The target is a LytTR family transcriptional regulator from Bacillaceae.

Target sequence: MHRPLRFEKIPAKVDDKIILFDPTEIVFVEGNEGISHLHVNGEVFPCSITLNDLFGRLQSFGFFRCHRSYIVNLQKVREVITWTRNSYCLILEDSKKSSVPLSKGKLNELKVILGI

Starting binder: MTVEEAYKAVLKEVAETAREKGYAYFDYGVIRFQELIKNAKSKREREIYEQAFINFPEAMANEQ

Structure prediction before any mutation:
Amino acid sequence: MHRPLRFEKIPAKVDDKIILFDPTEIVFVEGNEGISHLHVNGEVFPCSITLNDLFGRLQSFGFFRCHRSYIVNLQKVREVITWTRNSYCLILEDSKKSSVPLSKGKLNELKVILGI
Amino acid sequence: MTVEEAYKAVLKEVAETAREKGYAYFDYGVIRFQELIKNAKSKREREIYEQAFINFPEAMANEQ
């Protein structure tokens, strides 16, 4: 066991406070120019932790790097749908029915995780 | 107008709008492409936007 401290909440600064999100609250993360955007049930919260570092922290909670700019909570994925013959996207279980892209090279990895 | 020019223009508009409103970049892009396809003024224009839309997930990966 190399995790003696299990503080895995993800901080986001909003106005004059810091909100600490449980990984289970996060639907997906979108990265842009070194800033991560946490999507929590239809609301968006900026986080200064990079997408790479966030994936390192979230991976053990069932998160998947589905695209170079996206990390998705697999427990929140409803559908895997065809975009084109060789590409897919993921439809999520949040209130907005958000969608995120699935990179071509990630499909087989996702299939293994899903057991299909 | 070429397919590449079409989705560069859409990506720019989506990035500006998503930044302003805090929306998911991919989701807004999907909505915008669907509007452009629906409202296309000609069959040629519709086909250009349709081809750009098909490639949108991969274009986002290259945009950063």

All structures and binding effects described here are computed by a model, not measured.

## Round 1: Phe53 to Tyr

The binder's Phe53, in its third helix, rests against the target's Trp83 and hydrogen-bonds to it through the backbone. Introducing Tyr here leaves predicted affinity about the same, so the starting design remains the incumbent, the best so far. The variant cannot be placed reliably on the target, so the added hydroxyl's role is unknown.

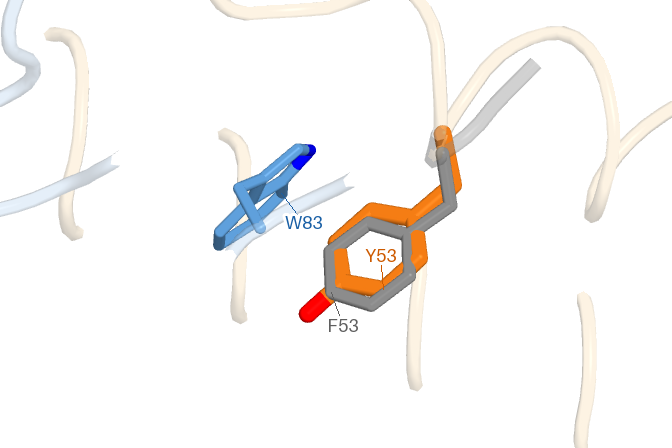
Phe53 to Tyr beside Trp83, with the old side chain gray, the new one orange and target residues blue. In every panel, a dashed line is a polar contact in that particular model; some don't hold up in repeat predictions, and the text doesn't count them.

## Round 2: Glu58 to Ala, Gln64 to Ala

Glu58, in the binder's third helix, leans on the target's Lys104, while the terminal Gln64 grazes the target's Asn32, Glu33 and Arg68. With both replaced by Ala, predicted affinity rises sharply, and this becomes the incumbent.

The binder shifts. The backbones of its Pro57 and Ala58 now bond to the target's Ser87, and its Met60 reaches the target's Pro101, though some contacts with Trp83 and Ser99 go. Shorter side chains may let the helix settle differently, but neither replacement can be credited alone.

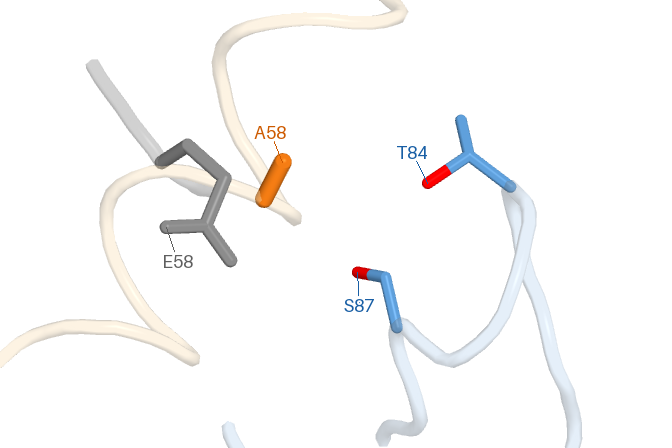
Glu58 to Ala near the target's Thr84 and Ser87, with the old binder laid onto the new pose.

## Round 3: Phe53 to Trp

The binder's Phe53 still lies against the target's Trp83. Trp at this position: probable impairment, and a large one. No trustworthy pose emerges, but the double ring may be too bulky for the space.

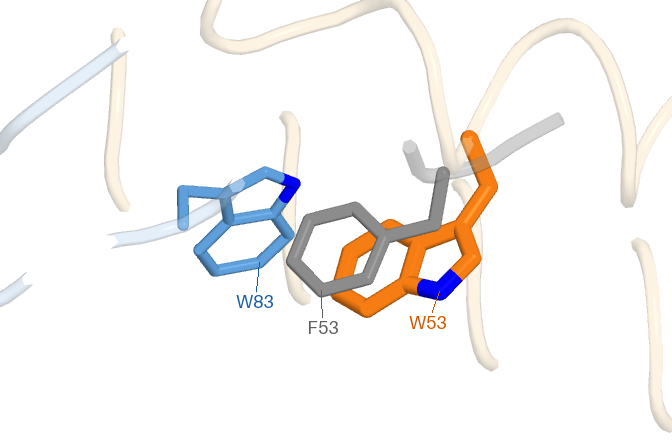
Phe53 to Trp beside the target's Trp83.

## Round 4: Tyr25 to Phe, Met60 to His

Tyr25, in the binder's second helix, makes a backbone hydrogen bond to the target's Glu30. Met60 makes one to the target's His67 and touches both His67 and Pro101. What happens to predicted binding with Phe25 and His60 is that it goes far down.

Phe25 keeps its bond, but His60 turns to the target's Arg68. The binder shifts, losing hydrogen bonds to the target's Ser87 and Lys104. His60 is the likelier cause, though the pair leaves that unproven.

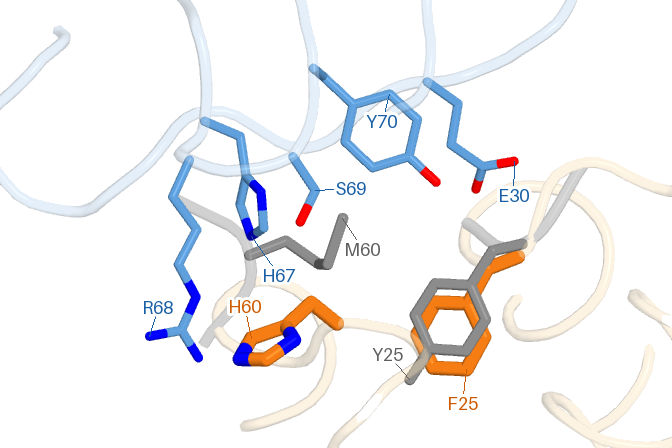
Tyr25 to Phe and Met60 to His near the target's Glu30, His67 and Arg68, with the old binder laid onto the new pose.

## Round 5: Met60 to Glu, Ala61 to Val

Next to Met60 and its contacts with the target's His67 and Pro101, the binder's Ala61 bonds backbone to backbone with the target's Lys104. Introducing Glu60 and Val61 greatly lowers predicted affinity, and the pose is uncertain. A charge beside the nonpolar Pro101 could be responsible, as could a branched side chain where the backbones meet.

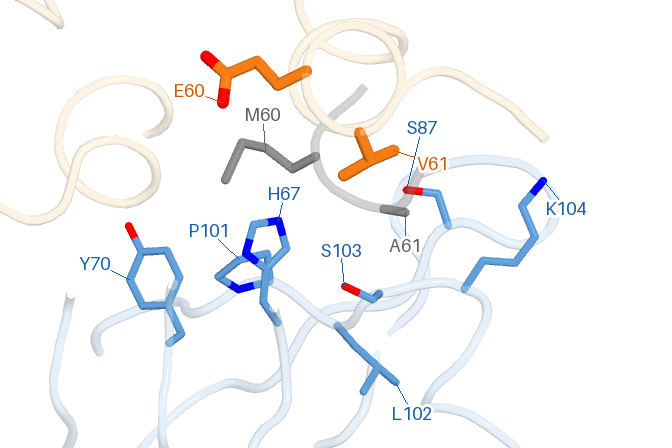
Met60 to Glu and Ala61 to Val, laid onto the earlier pose near the target's His67, Pro101 and Lys104.

## Round 6: Met60 to Leu

This time the binder's Met60, against the target's His67 and Pro101, is replaced alone. With Leu there, predicted affinity falls steeply.

Leu60 meets the target's Tyr70 instead, and the shifted binder again loses bonds to Ser87 and Lys104. Being hydrophobic is apparently not enough: the site seems to need methionine's long, flexible, unbranched shape.

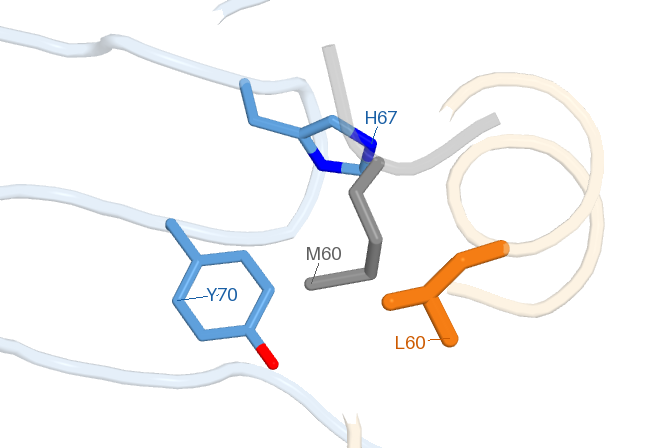
Met60 to Leu near the target's His67 and Tyr70, with the old binder laid onto the new pose.

## Round 7: Gln34 to Glu

Gln34, in the binder's second helix, only brushes the target's Trp83. Glu in its place: probable impairment, and severe. The model finds no dependable pose. The replacement adds a negative charge with little change in shape, but so faint a contact does not explain the loss.

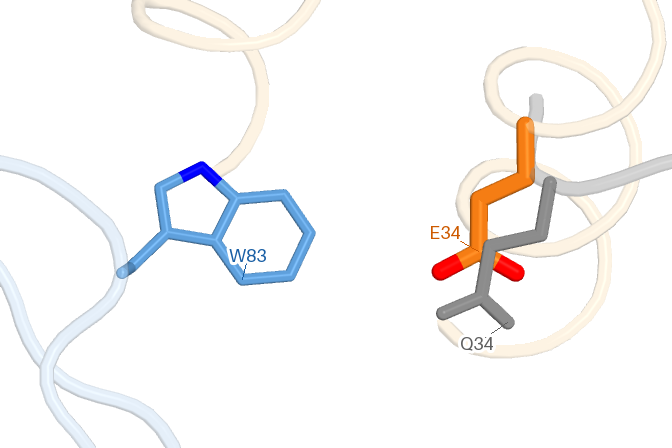
Gln34 to Glu near the target's Trp83.

## Round 8: Ala61 to Phe

The binder's Ala61 holds its backbone against that of the target's Lys104. With Phe here, predicted binding goes down heavily, and the binder's placement is unclear. Backbone pairing needs a close approach, which a large ring plausibly blocks, as Val may have done earlier.

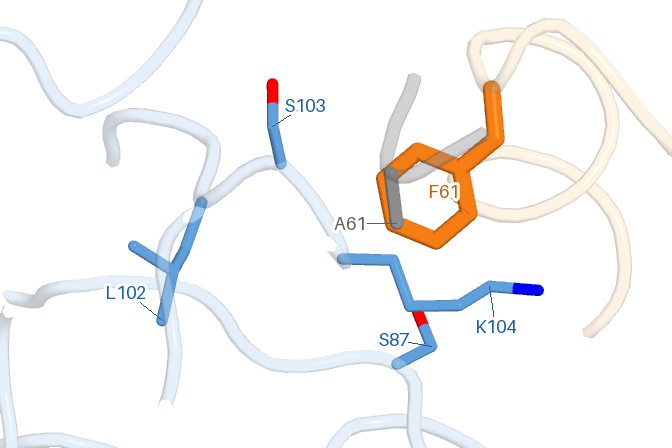
Ala61 to Phe, laid onto the earlier pose near the target's Ser87 and Lys104.

## Round 9: Phe26 to Leu, Ala58 to Gly

Phe26, in the binder's second helix, nestles among the target's Tyr70, Cys89, Ser99, Val100 and Pro101, with a backbone bond to Tyr70. Ala58's backbone bonds to the target's Ser87. Introducing Leu26 and Gly58 lowers predicted affinity substantially, leaving no reliable pose. Leu may underfill this largely nonpolar patch, and Gly may loosen the helix; their effects cannot be separated.

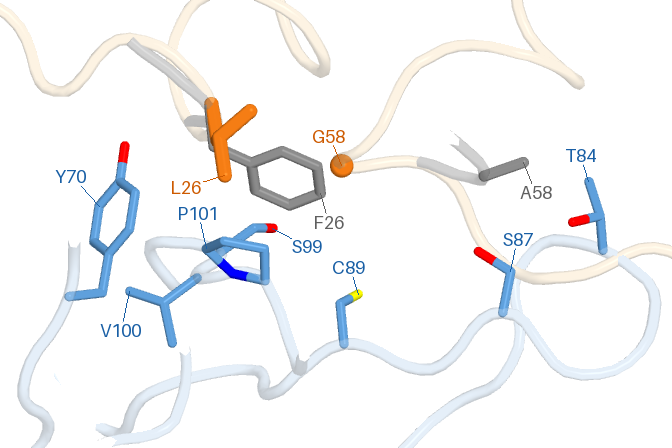
Phe26 to Leu and Ala58 to Gly, laid onto the earlier pose near the target's Tyr70, Ser87 and Pro101.

## Round 10: Tyr25 to Arg, Pro57 to Tyr

The binder's Tyr25 bonds through its backbone to the target's Glu30. Pro57, in the third helix, touches the target's Trp83 and bonds through its backbone to Ser87. With Arg25 and Tyr57, predicted affinity falls.

Arg25 adds a salt bridge to the target's Glu30 and contacts with Gly31 and Asn32. Tyr57 lies against the target's Trp83 and Cys89 but loses the Ser87 bond, and the binder's Val30 leaves Trp83. These losses may outweigh an exposed salt bridge, which competes with water.

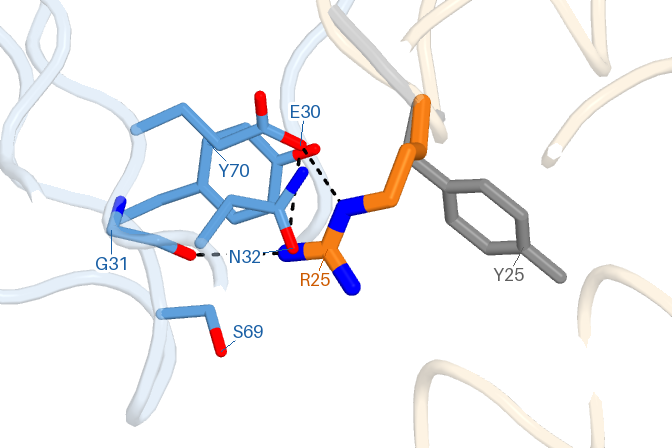
Tyr25 to Arg near the target's Glu30, Gly31 and Asn32.

## Round 11: Arg19 to Leu, Tyr25 to Arg

Arg19, in the binder's first helix, forms a salt bridge with the target's Glu33, and Tyr25 has its backbone bond to Glu30. Leu19 with Arg25: probable impairment.

Leu19 trades the salt bridge for contact with the target's His37, while Arg25 again pairs with Glu30. The pose moves, giving up contacts with the target's Ser87, Pro101 and Lys104, which may explain the decline. Arg25 has now appeared in two unfavorable pairs, but never alone.

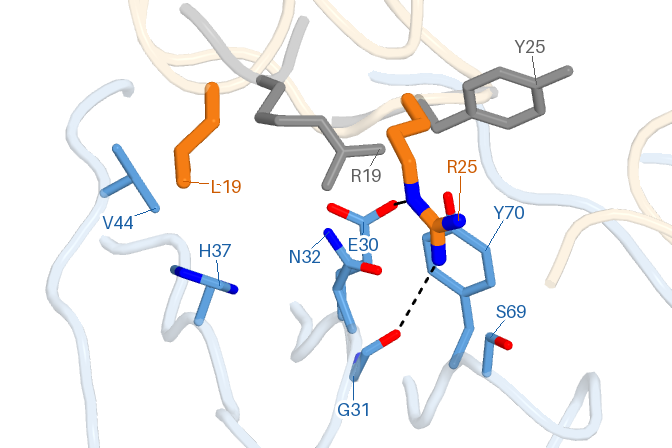
Arg19 to Leu and Tyr25 to Arg near the target's Glu30, Asn32 and His37.

## Round 12: Pro57 to Phe

The binder's Pro57 touches the target's Trp83, with a backbone bond to Ser87. What happens to predicted binding with Phe is that it goes up, giving a new incumbent.

Phe57 spreads across the target's Thr82, Trp83, Ser87, Tyr88 and Cys89, and the binder's Ala61 also meets Ser87. The ring probably fills space that proline leaves empty, without having to accommodate tyrosine's polar hydroxyl.

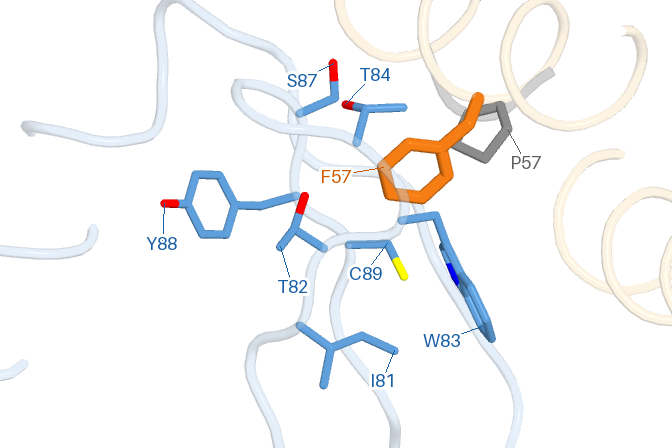
Pro57 to Phe beside the target's Thr82, Trp83, Ser87, Tyr88 and Cys89.

## Round 13: Phe53 to Met, Phe57 to Tyr

Both binder rings touch the target's Trp83, and Phe57 also covers the loop around it. Introducing Met53 and Tyr57 lowers predicted affinity.

Met53 stays on Trp83, while Tyr57 retains only the target's Trp83 and Cys89, as in round 10. The hydroxyl may stop the ring from seating fully, though losing the ring at 53 could also contribute.

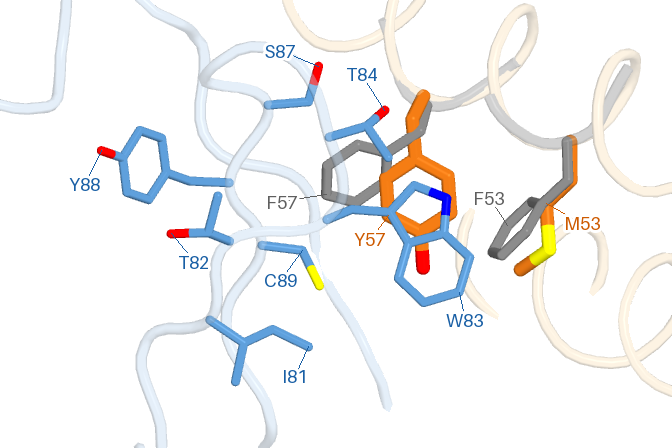
Phe53 to Met and Phe57 to Tyr near the target's Trp83, Tyr88 and Cys89.

## Round 14: Met60 to Gly

The binder's Met60 rests on the target's Pro101 and bonds through its backbone to His67. When it becomes Gly, predicted affinity plunges and no convincing pose remains. Gly offers nothing to Pro101 and tends to destabilize helices, which fits the idea that methionine's reach matters.

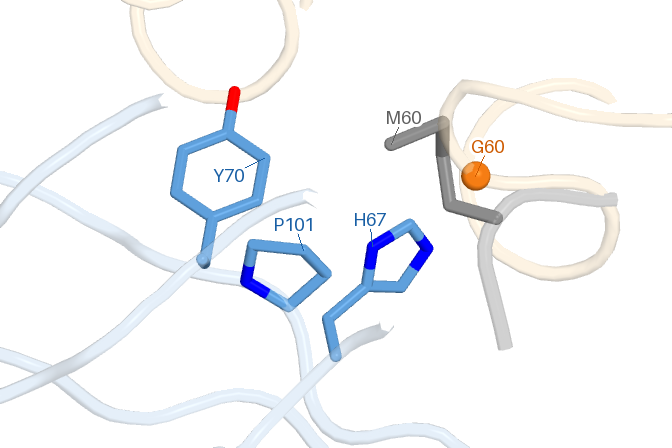
Met60 to Gly, laid onto the earlier pose near the target's His67, Tyr70 and Pro101.

## Round 15: Phe26 to Ser, Val30 to Ile

The binder's Phe26 fills the patch around the target's Tyr70 and Pro101, while Val30, a helical turn away, skims the target's Ser99. Ser26 with Ile30: probable impairment, by a wide margin. The pose is unresolved. Swapping a well-enclosed ring for a small polar group is the likelier cause, although Ile30 is not tested separately.

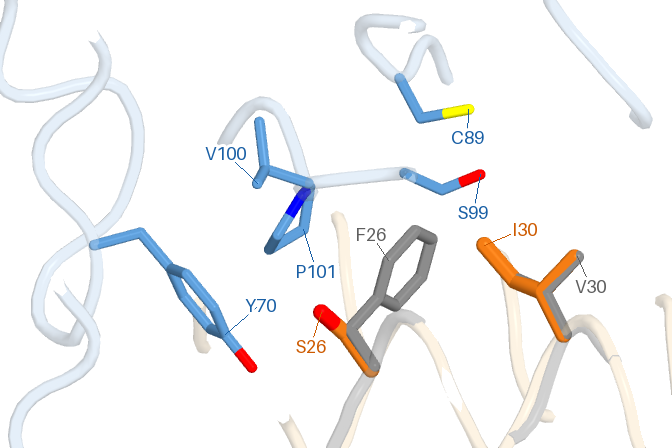
Phe26 to Ser and Val30 to Ile, laid onto the earlier pose near the target's Tyr70, Ser99 and Pro101.

## Round 16: Ile54 to Ser

Ile54, in the binder's third helix, sits against the target's Thr84. With Ser, predicted binding stays roughly put, and the incumbent stands. Ser54 hardly reaches Thr84, suggesting that this contact contributes little.

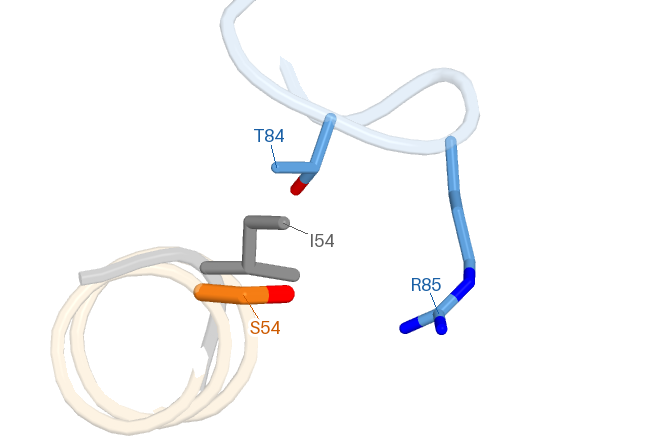
Ile54 to Ser near the target's Thr84 and Arg85.

## Round 17: Tyr23 to His

Tyr23, in a binder loop, makes glancing contact with the target's Glu30. Introducing His keeps predicted affinity about level, and the replacement is not carried forward. His23 meets the target's Lys96, as does the backbone of the binder's Gly22, while the binder's Ala24 gains contact with Glu30 and Tyr70. These additions at the rim seem to add little.

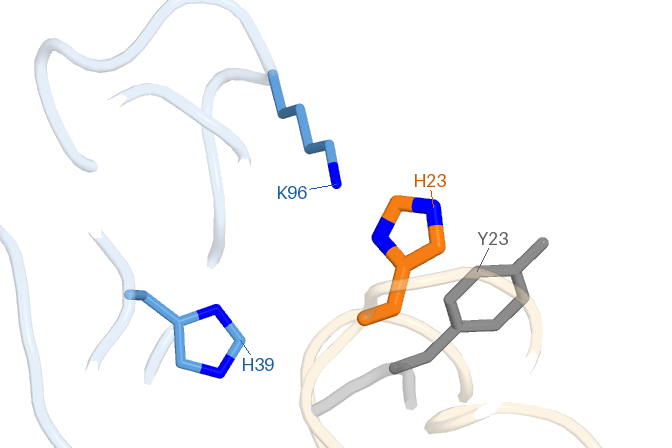
Tyr23 to His near the target's His39 and Lys96.

## Round 18: Ala58 to Glu

The binder's Ala58 now only grazes the target's Ser87. When it returns to Glu, predicted affinity rises, and this variant becomes the incumbent.

Glu58 hydrogen-bonds to the target's Thr84 and Ser87 and forms a salt bridge with Lys104, which it merely touched at the start. The carboxylate probably benefits from having hydroxyls and a positive charge within reach in this pose. A residue's value can depend on its surroundings, so round 2 is no verdict against Glu58.

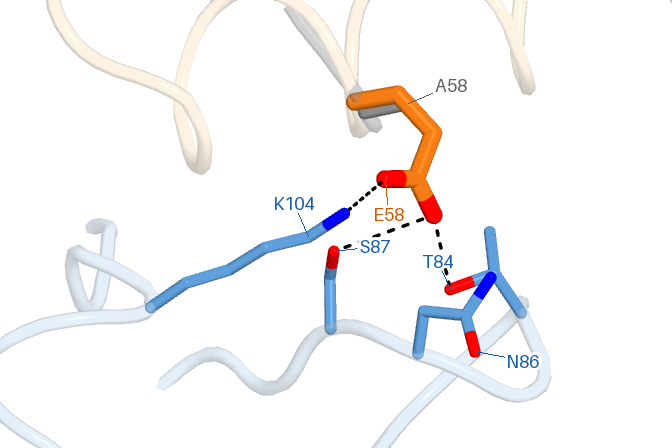
Ala58 to Glu near the target's Thr84, Ser87 and Lys104.

## What the target favors

The best design overall comes from round 18: MTVEEAYKAVLKEVAETAREKGYAYFDYGVIRFQELIKNAKSKREREIYEQAFINFFEAMANEA

It differs from the start only by Pro57 to Phe and Gln64 to Ala. Its predicted binding is far better, and its interface is modelled with confidence.

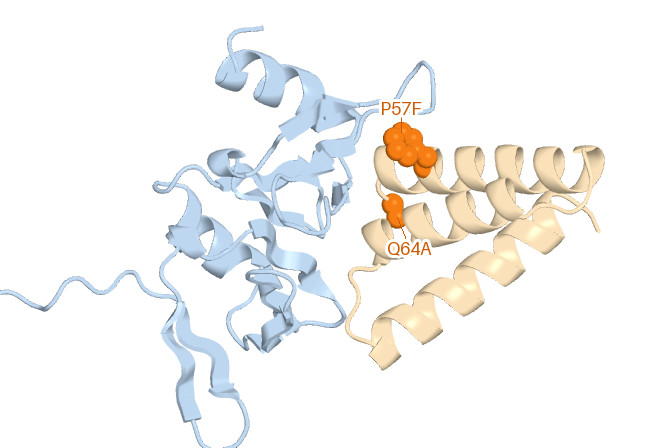
The final complex, with the target pale blue, the binder pale orange and side chains that differ from the start as orange spheres.

The predictions favor a nonpolar core on the binder: Phe26 against the target's Tyr70, Cys89 and Ser99 to Pro101, Phe53 and Phe57 at the target's Trp83 loop, and Met60 reaching the target's Pro101. Beside this core, they favor an acidic Glu58 facing the target's Thr84, Ser87 and Lys104, and a small Ala61 that lets the backbone pair with Lys104. Binder positions 23 and 54 appear tolerant, and Ala64 is retained without a test of its own.

The predictions argue against Trp at binder position 53, bulk at 61, Glu at 34 and every replacement tried for Met60. On evidence from paired replacements only, they also disfavor smaller residues at 26, Tyr at 57 and Arg at 25.